Designing a minibinder for a DUF3211 domain-containing protein from Sulfolobaceae

Target sequence: MLVEKDVRISHEWNAIIEILSDPYFTLPRLFPPIKKVNRNGESFECEGKFVGMRFTMRGNIYRSTDLITFIFSLRAGGGLGNGKLMINSESEVLKLIFSYEGWMNRFSKTFFMSKWFDNFAKNLNEEIRLERIRRKI

Starting binder, 77 residues: MSKVKKEILSMSKENQKKFTKVVDIMMQGGDNTKEEIKKLGISVESLEKFFKNVLGEIPEPLQNLLKFLKEEKKKEQ

Predicted complex (target, then binder):
Amino acid sequence: MLVEKDVRISHEWNAIIEILSDPYFTLPRLFPPIKKVNRNGESFECEGKFVGMRFTMRGNIYRSTDLITFIFSLRAGGGLGNGKLMINSESEVLKLIFSYEGWMNRFSKTFFMSKWFDNFAKNLNEEIRLERIRRKI
Amino acid sequence: MSKVKKEILSMSKENQKKFTKVVDIMMQGGDNTKEEIKKLGISVESLEKFFKNVLGEIPEPLQNLLKFLKEEKKKEQ
């Protein structure tokens, strides 16, 4: 599946790249079923639960001048998945581009993806503002 | 409009509220998802029909939810 969401942002990119490239900040806020995140350098692992079924994710974080990319694999019970989240800067707009295939693909696309991305986008400016205060940036 | 929104809008106003809550509960991924859905009082048959109408094939986590609800109904009889 592919989901795209544009978000008008009122923060400078230097702050955005530091906050949104942090999987502790971004992943649980975008995907509420993710309950635990661990980071080791540019690698991360996640644990979550979805309708009573546990899943894990393992992935990497890539940063460039105008782009953050999370690439991951997902494992749950008898299923596997692969996904990529891109956060691209264009002027005062962030483009969120998410692709995913595998475990629960149709279910997630049908029920949740646009709502998760809409909720994330709606709260993003305020959540970044609070996080900048916390990080003193 | 999504298949989910279209299917819910085709229901009675009471069921629109209940099935909207089903989606919201599943979206949050909480530990008590199955129990929270049970409290809505939706028949297992209606819930299964809803999942089939919007998904076609019902994935394993939702099959487990339906199985849970069936077993809970037996305990109440």
């Amino acid at each position: 599946m592919l989901v795209e969401k544009d978000v008008r942002i009122s923060h400078e990119w230097n702050a955005i790249i530091e906050i949104l490239s942090d999987p502790y900040f971004t992943l649980p806020r975008l995907f509420p079923p993710i309950k635990k995140v661990n980071r080791n350098g540019e690698s991360f692992e996640c644990e979550g639960k979805f309708v009573g079924m546990r899943f894990t994710m393992r992935g990497n974080i890539y940063r460039s001048t105008d782009l953050i990319t999370f690439i991951f694999s997902l494992r749950a019970g008898g299923g596997l998945g692969n996904g990529k989240l891109m956060i691209n800067s264009e002027s005062e707009v962030l483009k969120l581009i998410f692709s995913y295939e595998g475990w629960m693909n149709r279910f997630s696309k049908t029920f949740f993806m646009s709502k998760w991305f809409d909720n994330f986008a709606k709260n993003l400016n305020e959540e970044i503002r609070l996080e900048r205060i916390r990080r003193k940036i | 409009m999504s298949k989910v929104k279209k299917e819910i809008l085709s229901m009675s106003k009471e069921n629109q509220k209940k099935f909207t809550k089903v989606v919201d509960i599943m979206m949050q991924g909480g530990d008590n998802t199955k129990e929270e859905i049970k409290k809505l009082g939706i028949s297992v048959e209606s819930l299964e029909k809803f999942f089939k109408n919007v998904l076609g094939e019902i994935p394993e986590p939702l099959q487990n939810l339906l199985k849970f609800l069936k077993e809970e109904k037996k305990k109440e009889q």

The site centres on a helical stretch of the target carrying the aromatic residues F107, F111, F112 and W116. Target V51, M53 and M104 extend this nonpolar surface, while K35, K49 and K115 offer positive charges. All structures and binding effects described here are computed; none is measured. Each round makes one swap in the binder and compares the result with the best design so far.

Round 1. Problem: Could L62D boost the binder's affinity for the target? Solution: No, predicted binding drops sharply. L62, in binder helix 5, rests against target V51 and F107. With aspartate there, no reliable binding pose emerges, probably because burying a charge against these nonpolar groups is costly.

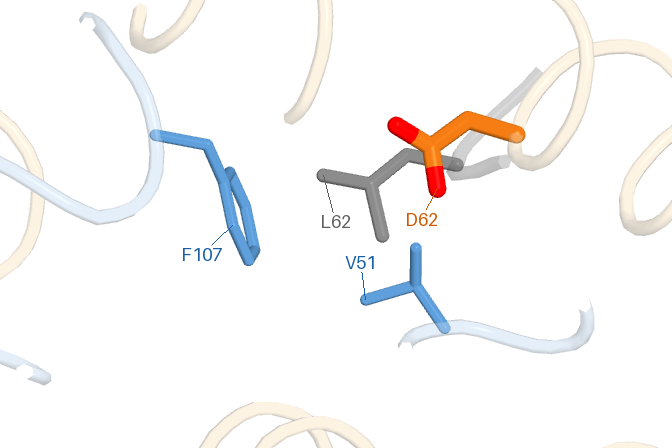
L62D beside target V51 and F107, with the old side chain in gray, the new one in orange and target residues in blue. Throughout, dashed lines are the polar contacts of just the one model drawn; some don't hold up in repeat predictions, and the text doesn't count them.

Round 2. Problem: What verdict would you give M26R? Solution: Unfavourable; modelled binding goes far down. M26 reaches from binder helix 2 in among target V51, F107, F111 and F112. The arginine variant cannot be placed with confidence, which suggests that this oily hollow suits a flexible nonpolar chain much better than a charged one.

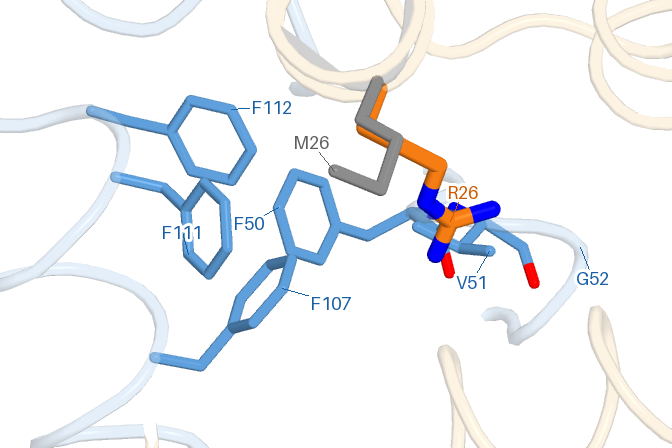
M26R, laid onto the earlier design's pose, with target F50, V51, G52, F107, F111 and F112.

Round 3. Problem: Which binds more tightly, the M27W variant or the best design so far? Solution: The best design so far, by a wide predicted margin. M27, in binder helix 2, lies against target F112, K115 and W116 and has a backbone hydrogen bond with W116. The variant's placement is uncertain. Tryptophan is also hydrophobic, but its rigid rings may not fit where methionine can bend.

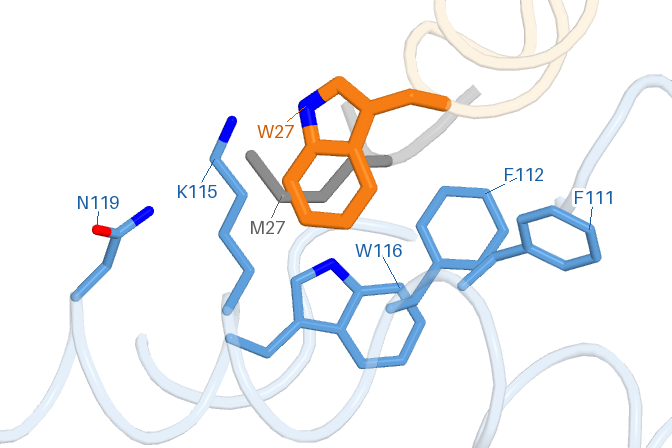
M27W with target F111, F112, K115, W116 and N119.

Round 4. Problem: If we make P61A, do we lose affinity? Solution: No, predicted affinity is about the same. P61, in binder helix 5, touches target M53 and M104. Alanine keeps both and picks up target V51, while binder L62 loses its contact with V51. A small nonpolar group seems sufficient, but with no gain, proline stays.

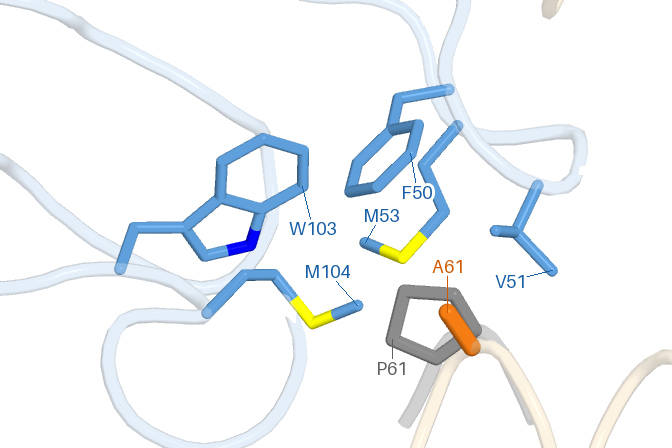
P61A with target F50, V51, M53, W103 and M104.

Round 5. Problem: Does V23A give a stronger binder, a weaker binder or no change? Solution: A weaker binder is predicted. V23, in binder helix 2, meets the rings of target F111 and F112. The alanine variant has no dependable pose; the shorter side chain plausibly leaves a gap beside those rings.

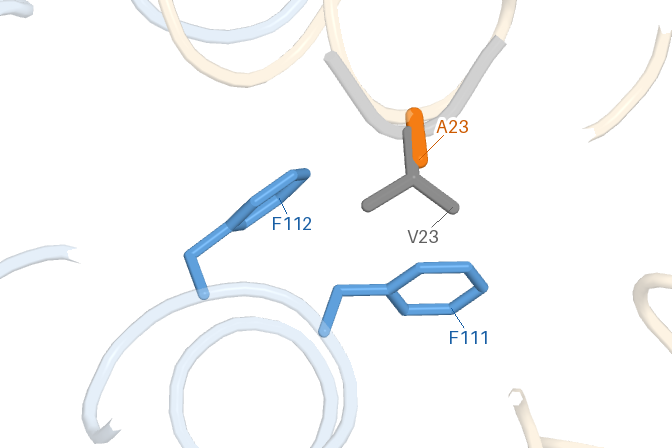
V23A with target F111 and F112.

Round 6. Problem: Could D31G strengthen binding? Solution: No, it is expected to reduce binding greatly. D31, in the binder loop after helix 2, forms a salt bridge with target K49. Glycine removes the charge and makes the backbone more flexible, and either could explain why the modelled complex becomes uncertain.

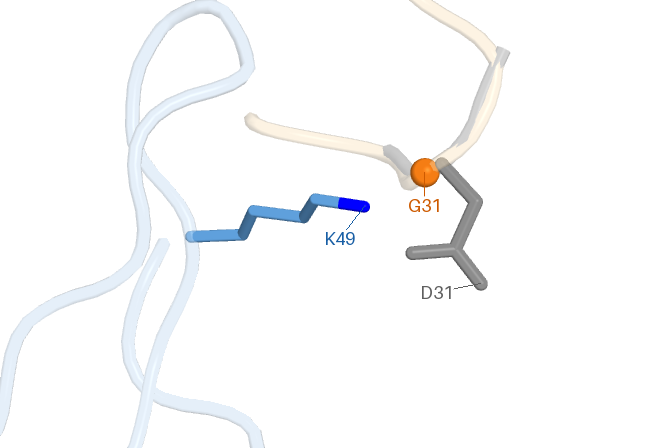
D31G with target K49.

Round 7. Problem: What is your verdict on P61E? Solution: Unfavourable; computed binding falls steeply. The swap puts a charge where binder P61 touches target M53 and M104, and no convincing pose remains. Since alanine is tolerated, glutamate's charge or length is a likelier cause than loss of the proline ring.

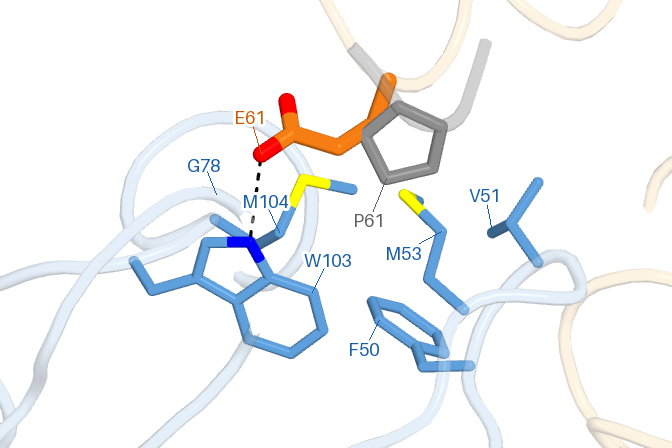
P61E with target F50, V51, M53, G78, W103 and M104.

Round 8. Problem: Compare the V54L variant with the best design so far: which binds more tightly? Solution: The variant is predicted to. At this position in binder helix 4, both valine and leucine contact target F111, so the contacts alone do not explain the gain. The longer leucine may cover the ring more snugly. V54L is carried forward.

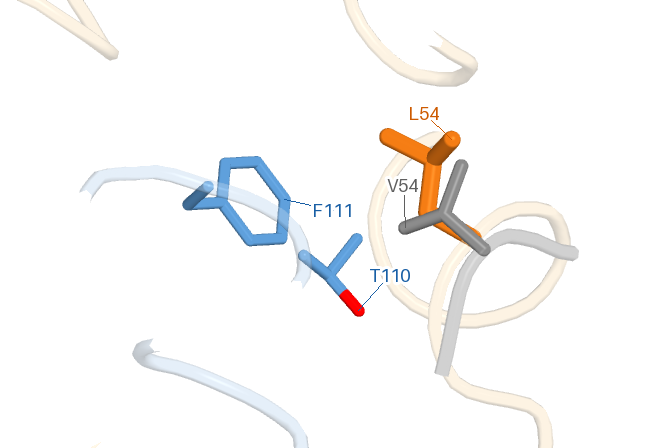
V54L with target T110 and F111.

Round 9. Problem: If we make F50L in the binder, do we lose affinity? Solution: Yes, predicted affinity falls. F50, in binder helix 4, leans on target F111, whereas leucine makes no lasting target contact. Binder V23 and M26 also lose F111, and binder G30 loses its backbone hydrogen bond to target K49. New contacts from binder F19, T33 and L55 to target F111, V51 and R106, respectively, apparently fail to compensate. The large ring may help organise the surrounding packing.

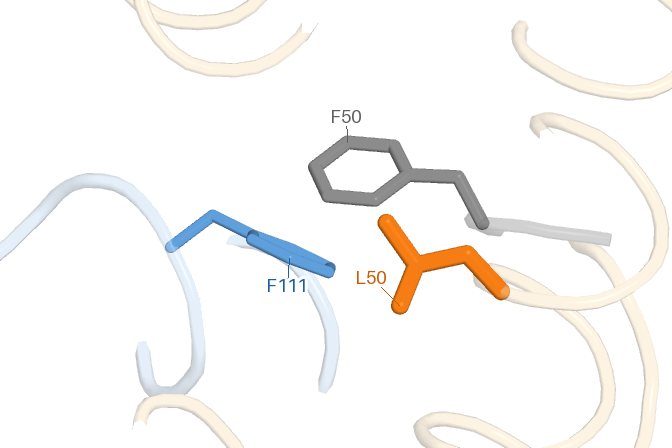
Binder F50L with target F111.

Round 10. Problem: Where does Q28L belong: stronger binder, weaker binder or no change? Solution: Much weaker, by prediction. Q28, in binder helix 2, has a backbone hydrogen bond with target K35, and the leucine variant has no trustworthy pose. That contact does not clearly explain so large a loss, though a polar side chain may suit this spot near a lysine better.

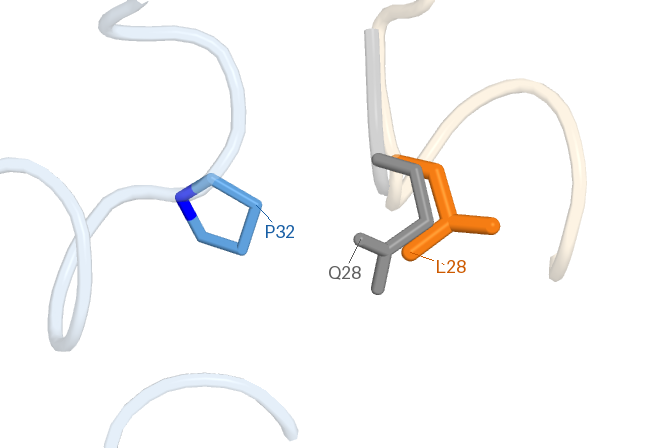
Q28L with target P32.

Round 11. Problem: Could G29Q boost affinity? Solution: No, modelled binding is far weaker. In the binder loop, G29 only grazes target P33, K35 and K49. With glutamine, the binder's placement becomes doubtful. There may be no room for a side chain, or the turn may need backbone angles that favour glycine.

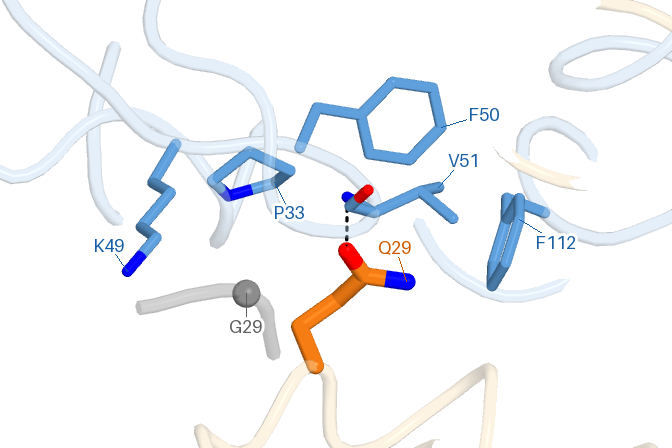
G29Q with target P33, K49, F50, V51 and F112.

Round 12. Problem: How would you judge G30E? Solution: Unfavourable; predicted binding goes down. Binder loop residue G30 hydrogen-bonds to target K49, backbone to backbone. Glutamate trades this for a salt bridge with target K35, and binder L55 gains contact with target R106. The backbone bond, or the loop shape that glycine permits, seems worth more than these additions.

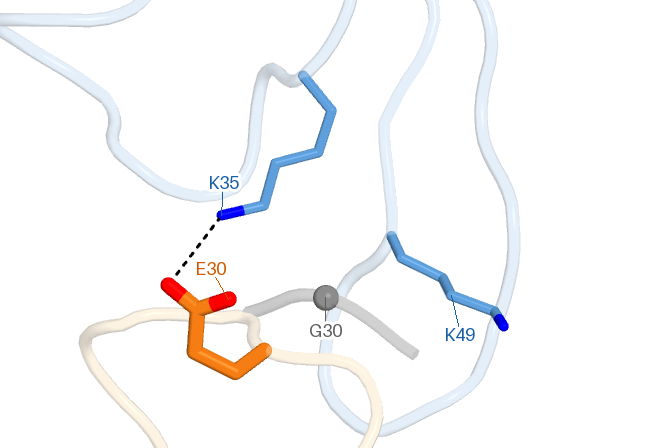
G30E with target K35 and K49.

Round 13. Problem: Which holds the target more tightly, the P61V variant or the best design so far? Solution: Neither; their computed binding looks equivalent. Binder P61 now touches target V51, M53 and M104, and valine does the same. As with alanine, a compact nonpolar side chain appears adequate. Proline is retained.

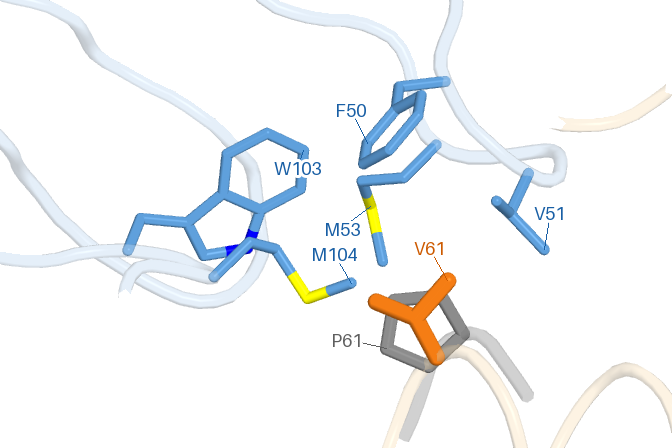
P61V with target F50, V51, M53, W103 and M104.

Round 14. Problem: If we make G30D, do we lose affinity? Solution: Yes, predicted affinity falls a long way. Aspartate loses the backbone bond to target K49 and merely brushes target G52, without the salt bridge that glutamate makes. Binder V23 also loses target F112, and binder M27 loses its hydrogen bond with target W116, suggesting that the disturbance spreads into helix 2.

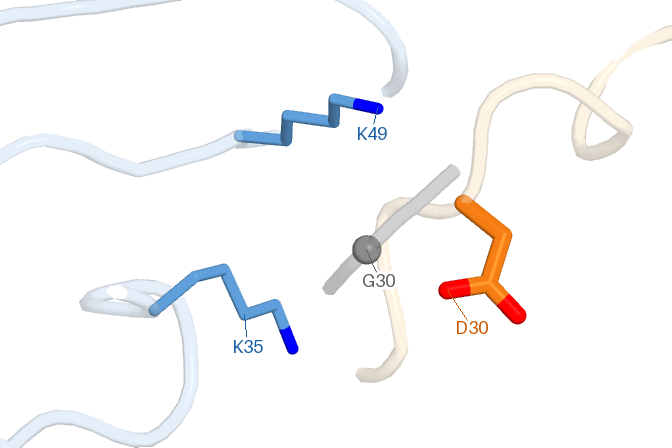
G30D with target K35 and K49.

Round 15. Problem: Which bin fits G30I: stronger binder, weaker binder or no change? Solution: A far weaker binder is expected. Isoleucine replaces the glycine that bonds to the backbone of target K49, and no reliable pose results. Nonpolar and acidic replacements both fare poorly, so glycine's small size or backbone freedom is probably what matters.

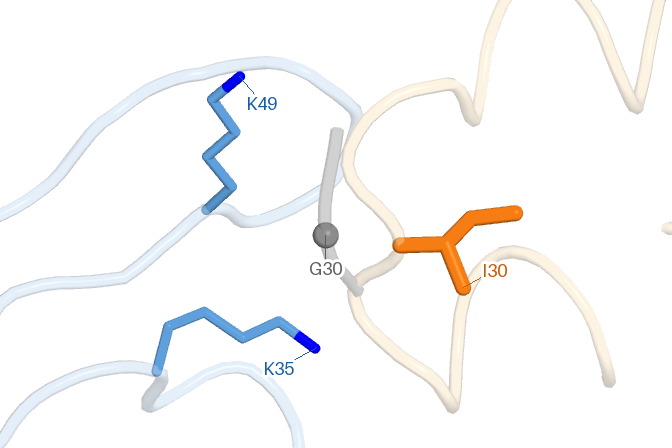
G30I with target K35 and K49.

Round 16. Problem: Could K34F strengthen binding? Solution: Yes, predicted binding rises greatly. K34, in binder helix 3, has no persistent target contact, whereas phenylalanine settles against target V51 and G52. Its ring plausibly buries more of this nonpolar loop, outweighing the loss of contact between binder P59 and target M104. K34F is carried forward.

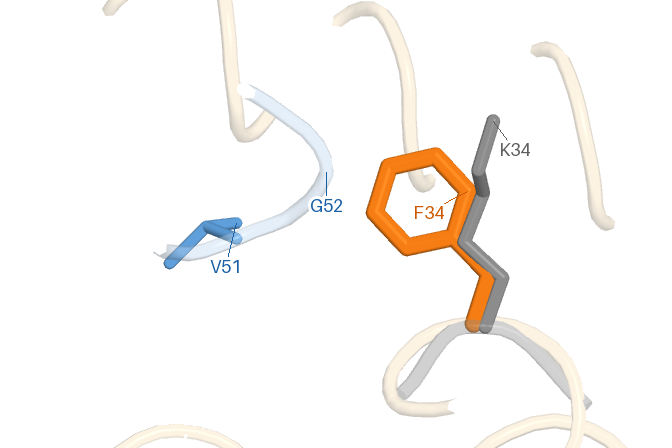
K34F with target V51 and G52.

The best design overall carries V54L and K34F. Its interface is modelled with confidence, and it is predicted to bind far better than the starting design.

Final binder: MSKVKKEILSMSKENQKKFTKVVDIMMQGGDNTFEEIKKLGISVESLEKFFKNLLGEIPEPLQNLLKFLKEEKKKEQ

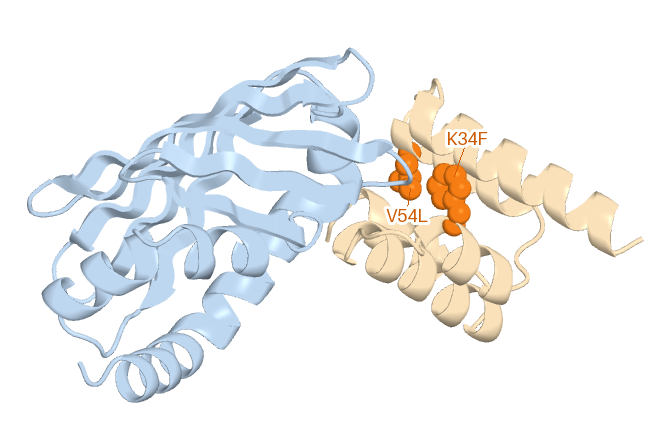
The whole final complex, with the target in pale blue, the binder in pale orange and the side chains that differ from the start as orange spheres.

For this target, the predictions favour a closely fitted hydrophobic face. Binder V23, M26 and M27 cover the target's aromatic helix, binder F50, F51, L54 and L55 gather around target F111, and binder L62 meets target F107. Size matters as well as chemistry: in the binder, valine is preferred to alanine at 23, methionine to tryptophan at 27, phenylalanine to leucine at 50, and leucine to valine at 54. Phenylalanine at 34 extends the face over target V51 and G52, while binder position 61 accepts proline, alanine or valine.

On the polar side, the predictions favour keeping binder Q28 near target K35, glycines at binder positions 29 and 30, and the acidic binder D31, which pairs with target K49 and R54 in the final design. Binder D24 pairs with target K115, though no swap tests it. The changes to avoid are charges at binder positions 26, 61 and 62, and side chains added to the glycine loop, even one that offers a new salt bridge.